Client: The target is hydrogenase maturation factor HypA from Bacteroidota: MHELSIAISIVDTAIKQATLASATRVSEVELDIGTHSGIEYESLEFALGVAAKDTMLEETLFRINRVEPVAECPACEHLYTPEGMFSYCPKCKEQGIRLIQGTELQIKSLLVEQNE

The starting minibinder is: GKKIRINIDRIIEFKKNDDGTVDVLVDVTITVESEDGETEIPETMYFTFDYDPDTESYIDIYFKAMLEILKEL

Folding the sequences together gives this model.
Amino acid sequence: MHELSIAISIVDTAIKQATLASATRVSEVELDIGTHSGIEYESLEFALGVAAKDTMLEETLFRINRVEPVAECPACEHLYTPEGMFSYCPKCKEQGIRLIQGTELQIKSLLVEQNE
Amino acid sequence: GKKIRINIDRIIEFKKNDDGTVDVLVDVTITVESEDGETEIPETMYFTFDYDPDTESYIDIYFKAMLEILKEL
């Protein structure tokens, strides 16, 4: 299960690194996930809740930002939103697609609390 | 206690090297919130980590980078 493996890795890494940094709580994790990343958002969100249960991350708010695709035409450099698998440039009708965003799988921000 | 937010403003470089490591160059903003107010600290940070694609994802590498900064606080 792809999403569960990712969720376990996120939670395990966050616990380990937060402990090494002497943080008492991780309150928010914000992720940028592109619509063309191959990740099912609802599955990842559920898996994060499962992975975080009974850990120091149990009450962590996981925010998943969906990043919409943007393509650049390789011929005329026009930026456009691709529609479907066989998109072509709406300006010059050239076939071919280069995504400049929409495949993201990354952390955007982390919020932690430390003891006084 | 205090609250610390680490935000990746821009990923400048994420490069896999031939030796199995990855180089990460990022612009980050560290926000430290205390009783007296907020301090924002912008930084450009460079890291090199071992990367095992069988057990790690890109998110794990970004987590390591962000939390390495936290150790210094």

Consultant: Every structure and outcome here is computed, with no measured affinity behind it.

Client: Is the binder predicted to bind better or worse after K64Y?

Consultant: Worse. Lys64, on the binder's helix, only grazes target Gln17, while tyrosine leans against target Thr13. Binder Tyr62 also gains a hydrogen bond to target Gln106, so the contacts don't explain the decline. The starting design stays as our template.

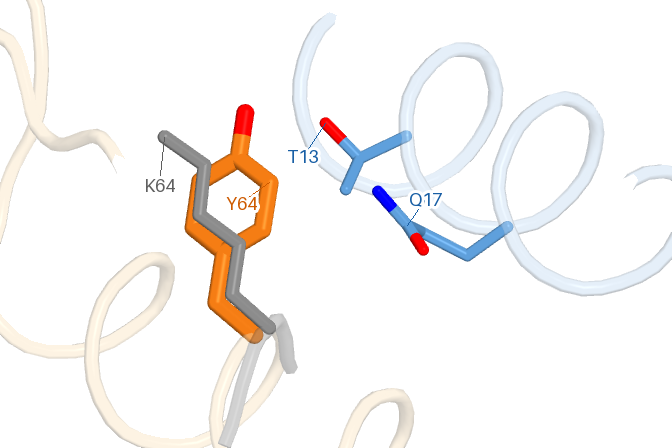
K64Y beside target Thr13 and Gln17, with the old side chain gray, the new one orange and target residues blue. Only one of the repeated predictions is pictured each time, with dashes for its possible hydrogen bonds; a bond that most other predictions lack is treated as absent in the text.

Client: Is the R5F variant modelled as a tighter or looser binder?

Consultant: Neither; it roughly matches the template. Arg5, on the binder's first strand, forms a salt bridge with target Glu28 and rests on Leu111. Phenylalanine gives up the bridge but covers target Ser109 and Leu111, which may compensate. Arg5 stays.

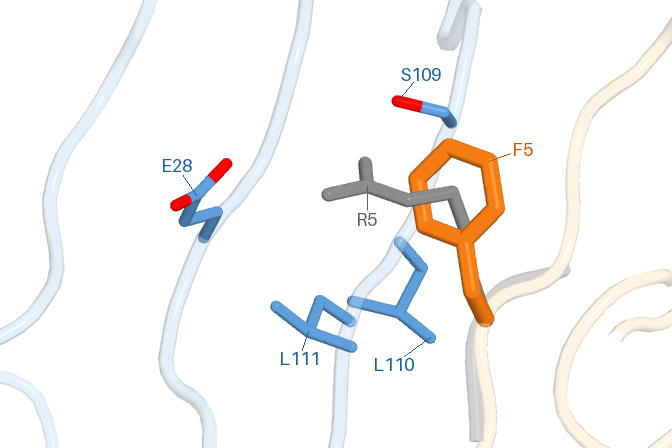
R5F with target Glu28, Ser109 and Leu111.

Client: Do the predictions favour or disfavour complex formation with I59M?

Consultant: Neither. Ile59, in the binder's helix, sits against target Ile10, Leu105 and Gln106. Methionine keeps these and reaches Ile107, so either hydrophobic side chain seems to suit this largely nonpolar patch. The template keeps Ile59.

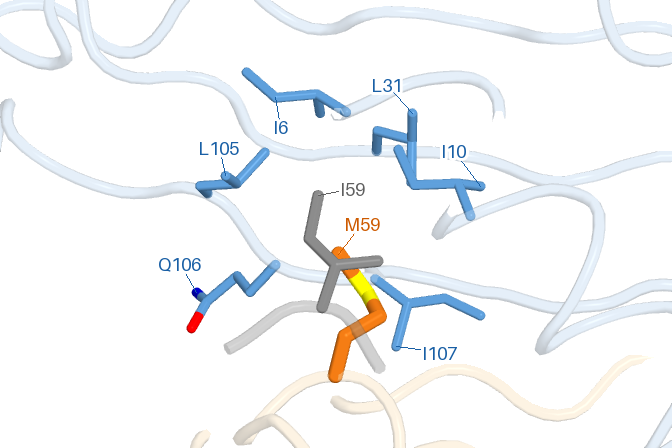
I59M among target Ile10, Leu105, Gln106 and Ile107.

Client: What's the predicted effect of L67Q on binding?

Consultant: Strongly negative. The binder's helical Leu67 lies against target Gln17 and Leu110, and with glutamine no reliable complex emerges. Burying a polar amide beside that leucine is probably costly. The mutation is dropped.

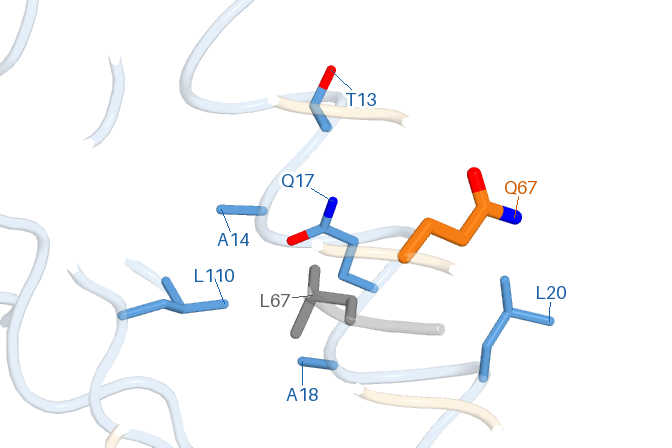
L67Q near target Gln17 and Leu110.

Client: Is expected binding increased, decreased or unchanged by G1F?

Consultant: Essentially unchanged. The binder's terminal Gly1 brushes target Gln114 and Asn115, whereas phenylalanine meets Glu113. A ring on a loose end, beside a charged residue, probably buries little of value. Gly1 stays.

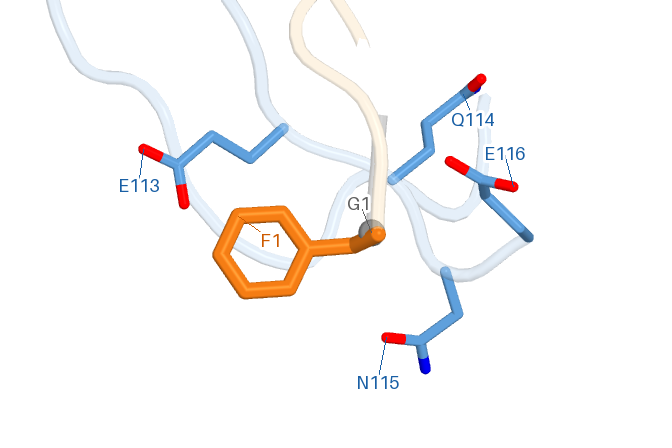
G1F beside target Glu113, Gln114 and Asn115.

Client: Would predicted binding be better or worse after R5Y?

Consultant: Far worse, with no dependable bound arrangement, so we keep Arg5. Losing its salt bridge to target Glu28 can't be the whole reason, since phenylalanine loses it too and is tolerated. Tyrosine's extra hydroxyl may fit badly, but there are no contacts to confirm that.

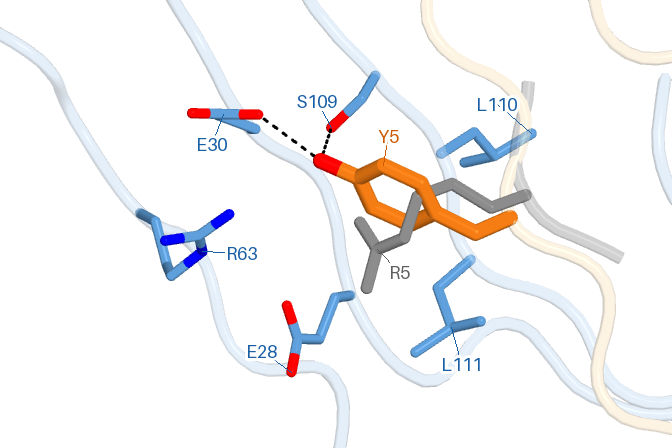
R5Y with target Glu28, Ser109 and Leu111.

Client: Relative to the template, is M66A expected to bind more tightly or loosely?

Consultant: More loosely. Met66 reaches from the binder's helix to target Ile107, Ser109 and Leu110, while alanine hardly reaches Leu110. The lost packing likely outweighs a new hydrogen bond from binder Tyr62 to target Gln106. The template is unchanged.

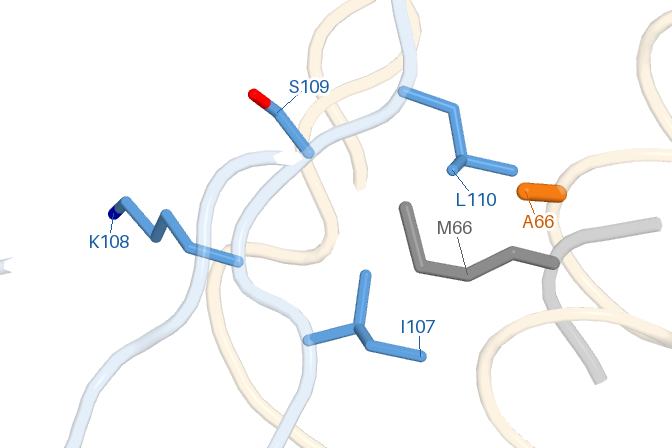
M66A facing target Ile107, Ser109 and Leu110.

Client: Is the modelled complex favoured or disfavoured by N7T, M66A and L67F together?

Consultant: Favoured, and this becomes the template. On the binder's strand, Thr7 adds target Lys108 to the Ser109 contact that asparagine makes. Ala66 again gives up most of methionine's packing, while Phe67 keeps target Gln17 and Leu110 and adds Ala18. The larger ring may fill space better, but this step can't apportion the credit.

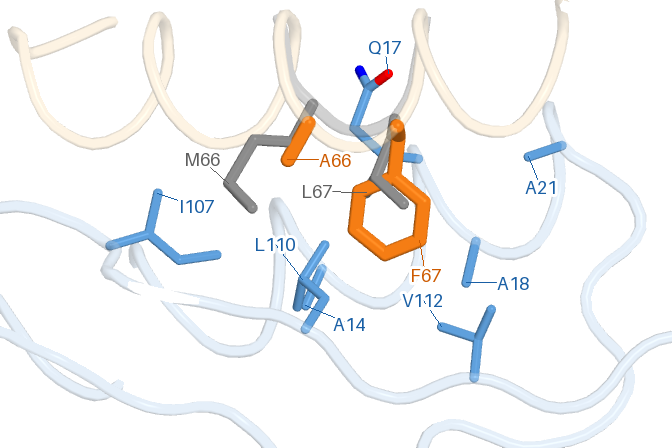
L67F and M66A amid target Gln17, Ala18, Ile107 and Leu110.

Client: What effect on binding is predicted for I4K, E33W and F67E?

Consultant: Very negative; no credible complex forms, and none is kept. Binder Ile4 pairs its backbone with target Val112, and Glu33, on the binder's second strand, has no lasting target contact. I suspect the charge replacing Phe67 beside target Ala18 and Leu110, though the other mutations could contribute.

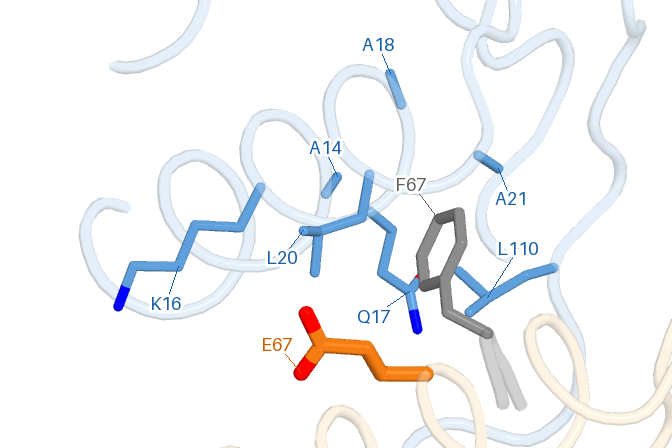
F67E near target Gln17, Ala18 and Leu110.

Client: How would you classify predicted binding with Y62L?

Consultant: Increased, so Leu62 joins the template. Tyr62, on the binder's helix, touches target Gln106 and Ile107. Leucine retains only Gln106, and binder Leu70 loses target Ala21. A smaller side chain may sit more comfortably against the target's strand, but the contacts alone don't account for the gain.

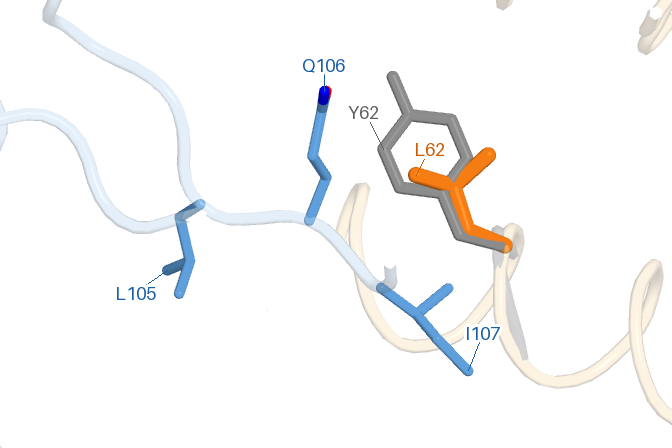
Y62L against target Gln106 and Ile107.

Client: Should the modelled binder do better or worse with K2W, F63Y and F67M?

Consultant: Much worse, with no trustworthy placement on the target, so the template stands. Binder Lys2 pairs its backbone with target Gln114. Binder Phe63 nestles among target Ile10, Thr13, Ala14, Val29, Leu31 and Ile107, a mostly nonpolar pocket where a hydroxyl may be unwelcome. Methionine also removes the ring that meets target Ala14, Gln17, Ala18 and Leu110. No single mutation can be blamed.

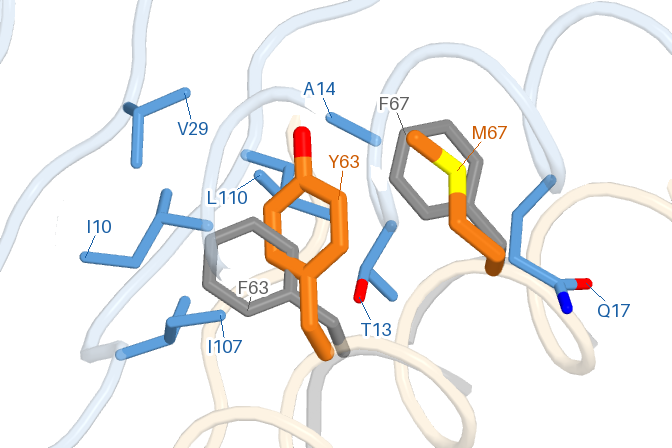
F63Y and F67M among target Ile10, Ala14, Gln17, Ile107 and Leu110.

Client: Is K2R a tighter or looser binder in the predictions?

Consultant: Neither. Both residues make the same backbone hydrogen bond from the binder's strand to target Gln114, and both are positively charged, so little changes. Lys2 stays.

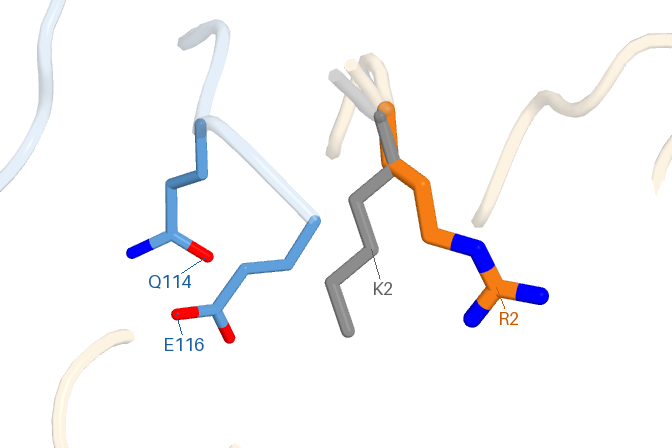
K2R beside target Gln114 and Glu116.

Client: Does L70V favour or disfavour the computed complex?

Consultant: It favours it, and Val70 enters the template. Leu70, late in the binder's helix, touches target Val112. Valine touches both Val112 and Ala21, and binder Phe67 now reaches Val112 too. The shorter side chain may let the neighbouring ring settle in.

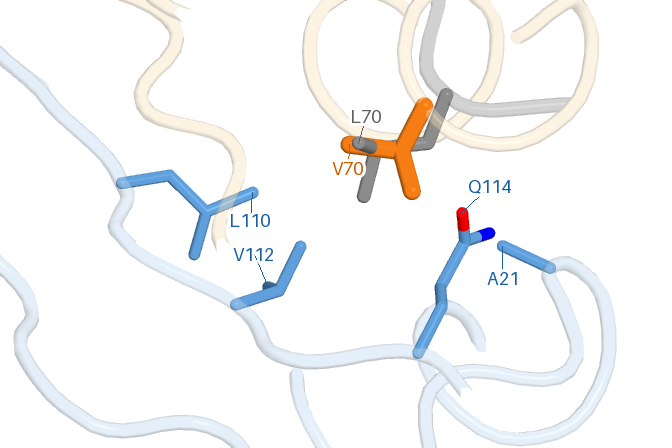
L70V between target Ala21 and Val112.

Client: What's the expected effect on binding of I59Q, K64L and V70L?

Consultant: Sharply negative, so all are discarded. Binder Gln59 hydrogen-bonds to the backbone of target Leu105 but loses isoleucine's contact with Ile10. Leu64 meets target Gln17 as lysine does, and Leu70 keeps valine's partners. Although binder Lys71 gains target Leu20, binder Asp60 loses its hydrogen bond to target Thr13, and Phe67 loses Val112. Poorer seating of the helix is plausible, with the cause unresolved.

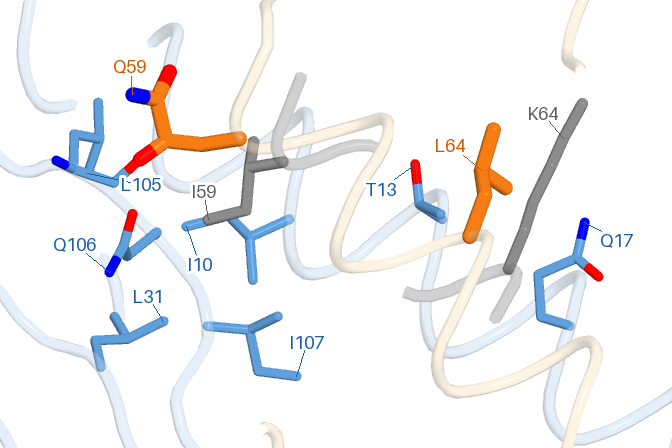
I59Q and K64L near target Ile10, Gln17, Leu105 and Gln106.

Client: Do K2L, D9F and K71E increase or decrease predicted binding?

Consultant: They decrease it greatly, and the template stands. Binder Leu2 keeps the backbone bond to target Gln114 but loses lysine's contact with Glu116. Phe9, like aspartate, only skims target Lys108, and Glu71 loosens the helix's contact with target Ala21. Binder Ile8 loses one of its hydrogen bonds to target Lys108, while binder Arg5 gains target Ser109 and Phe67 gains Val26. Removing lysines near the target's acidic tail may hurt, but that isn't isolated.

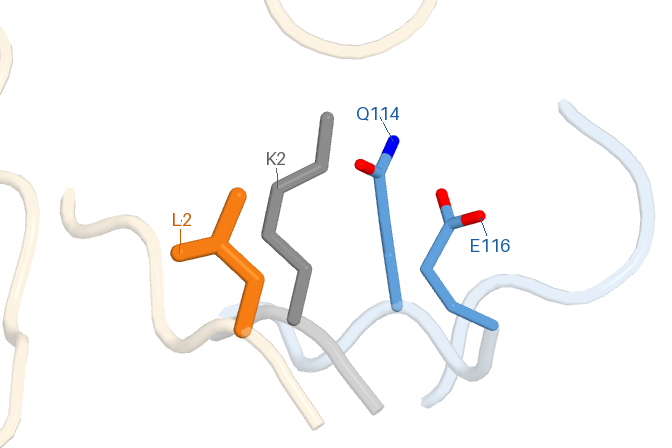
K2L beside target Gln114 and Glu116.

Client: Would binding be better or worse in the model after F67L?

Consultant: Worse, so Phe67 stays. Leucine keeps target Gln17, Ala18 and Leu110 and adds Ala21, but loses Val112. This mutation stands alone, so it supports the idea that the ring better spans the gap between the target's helix and strand.

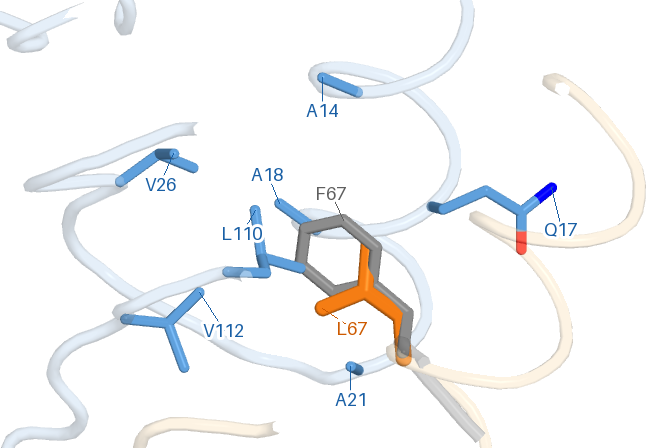
F67L among target Gln17, Ala18, Ala21, Leu110 and Val112.

Client: Which design comes out best overall?

Consultant: The template carrying N7T, Y62L, M66A, L67F and L70V. It is predicted to bind far better than the start, with a confidently modelled interface.

Its sequence is: GKKIRITIDRIIEFKKNDDGTVDVLVDVTITVESEDGETEIPETMYFTFDYDPDTESYIDILFKAAFEIVKEL

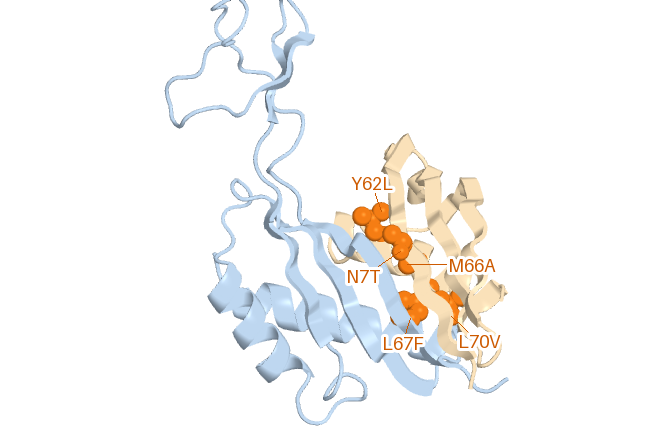
The final complex, with the target pale blue, the binder pale orange and side chains differing from the start as orange spheres.

Client: So what does this target want from a binder?

Consultant: The predictions favour a strand and a helix working together. Binder residues 2, 4, 6 and 8 pair their backbones with target Gln114, Val112, Leu110 and Lys108. Lysine or arginine suits position 2, and position 5 accepts arginine, bridging to target Glu28, or phenylalanine.

The helix should lay hydrophobic side chains between the target's helix and strand: isoleucine or methionine at 59, Phe63 in the pocket by target Ile10 and Ile107, and Phe67 against target Ala18, Leu110 and Val112. Binder Asp60 adds a hydrogen bond to target Thr13. Bigger isn't always preferred, since leucine beats tyrosine at 62 and valine beats leucine at 70.

The predictions argue against tyrosine at 5 or 64, polar residues at 67, and trimming Met66 on its own. Glutamine at 59, tyrosine at 63 and replacing Lys2 or Lys71 with neutral or acidic residues call for caution, though these fare badly only in combinations and are untested alone.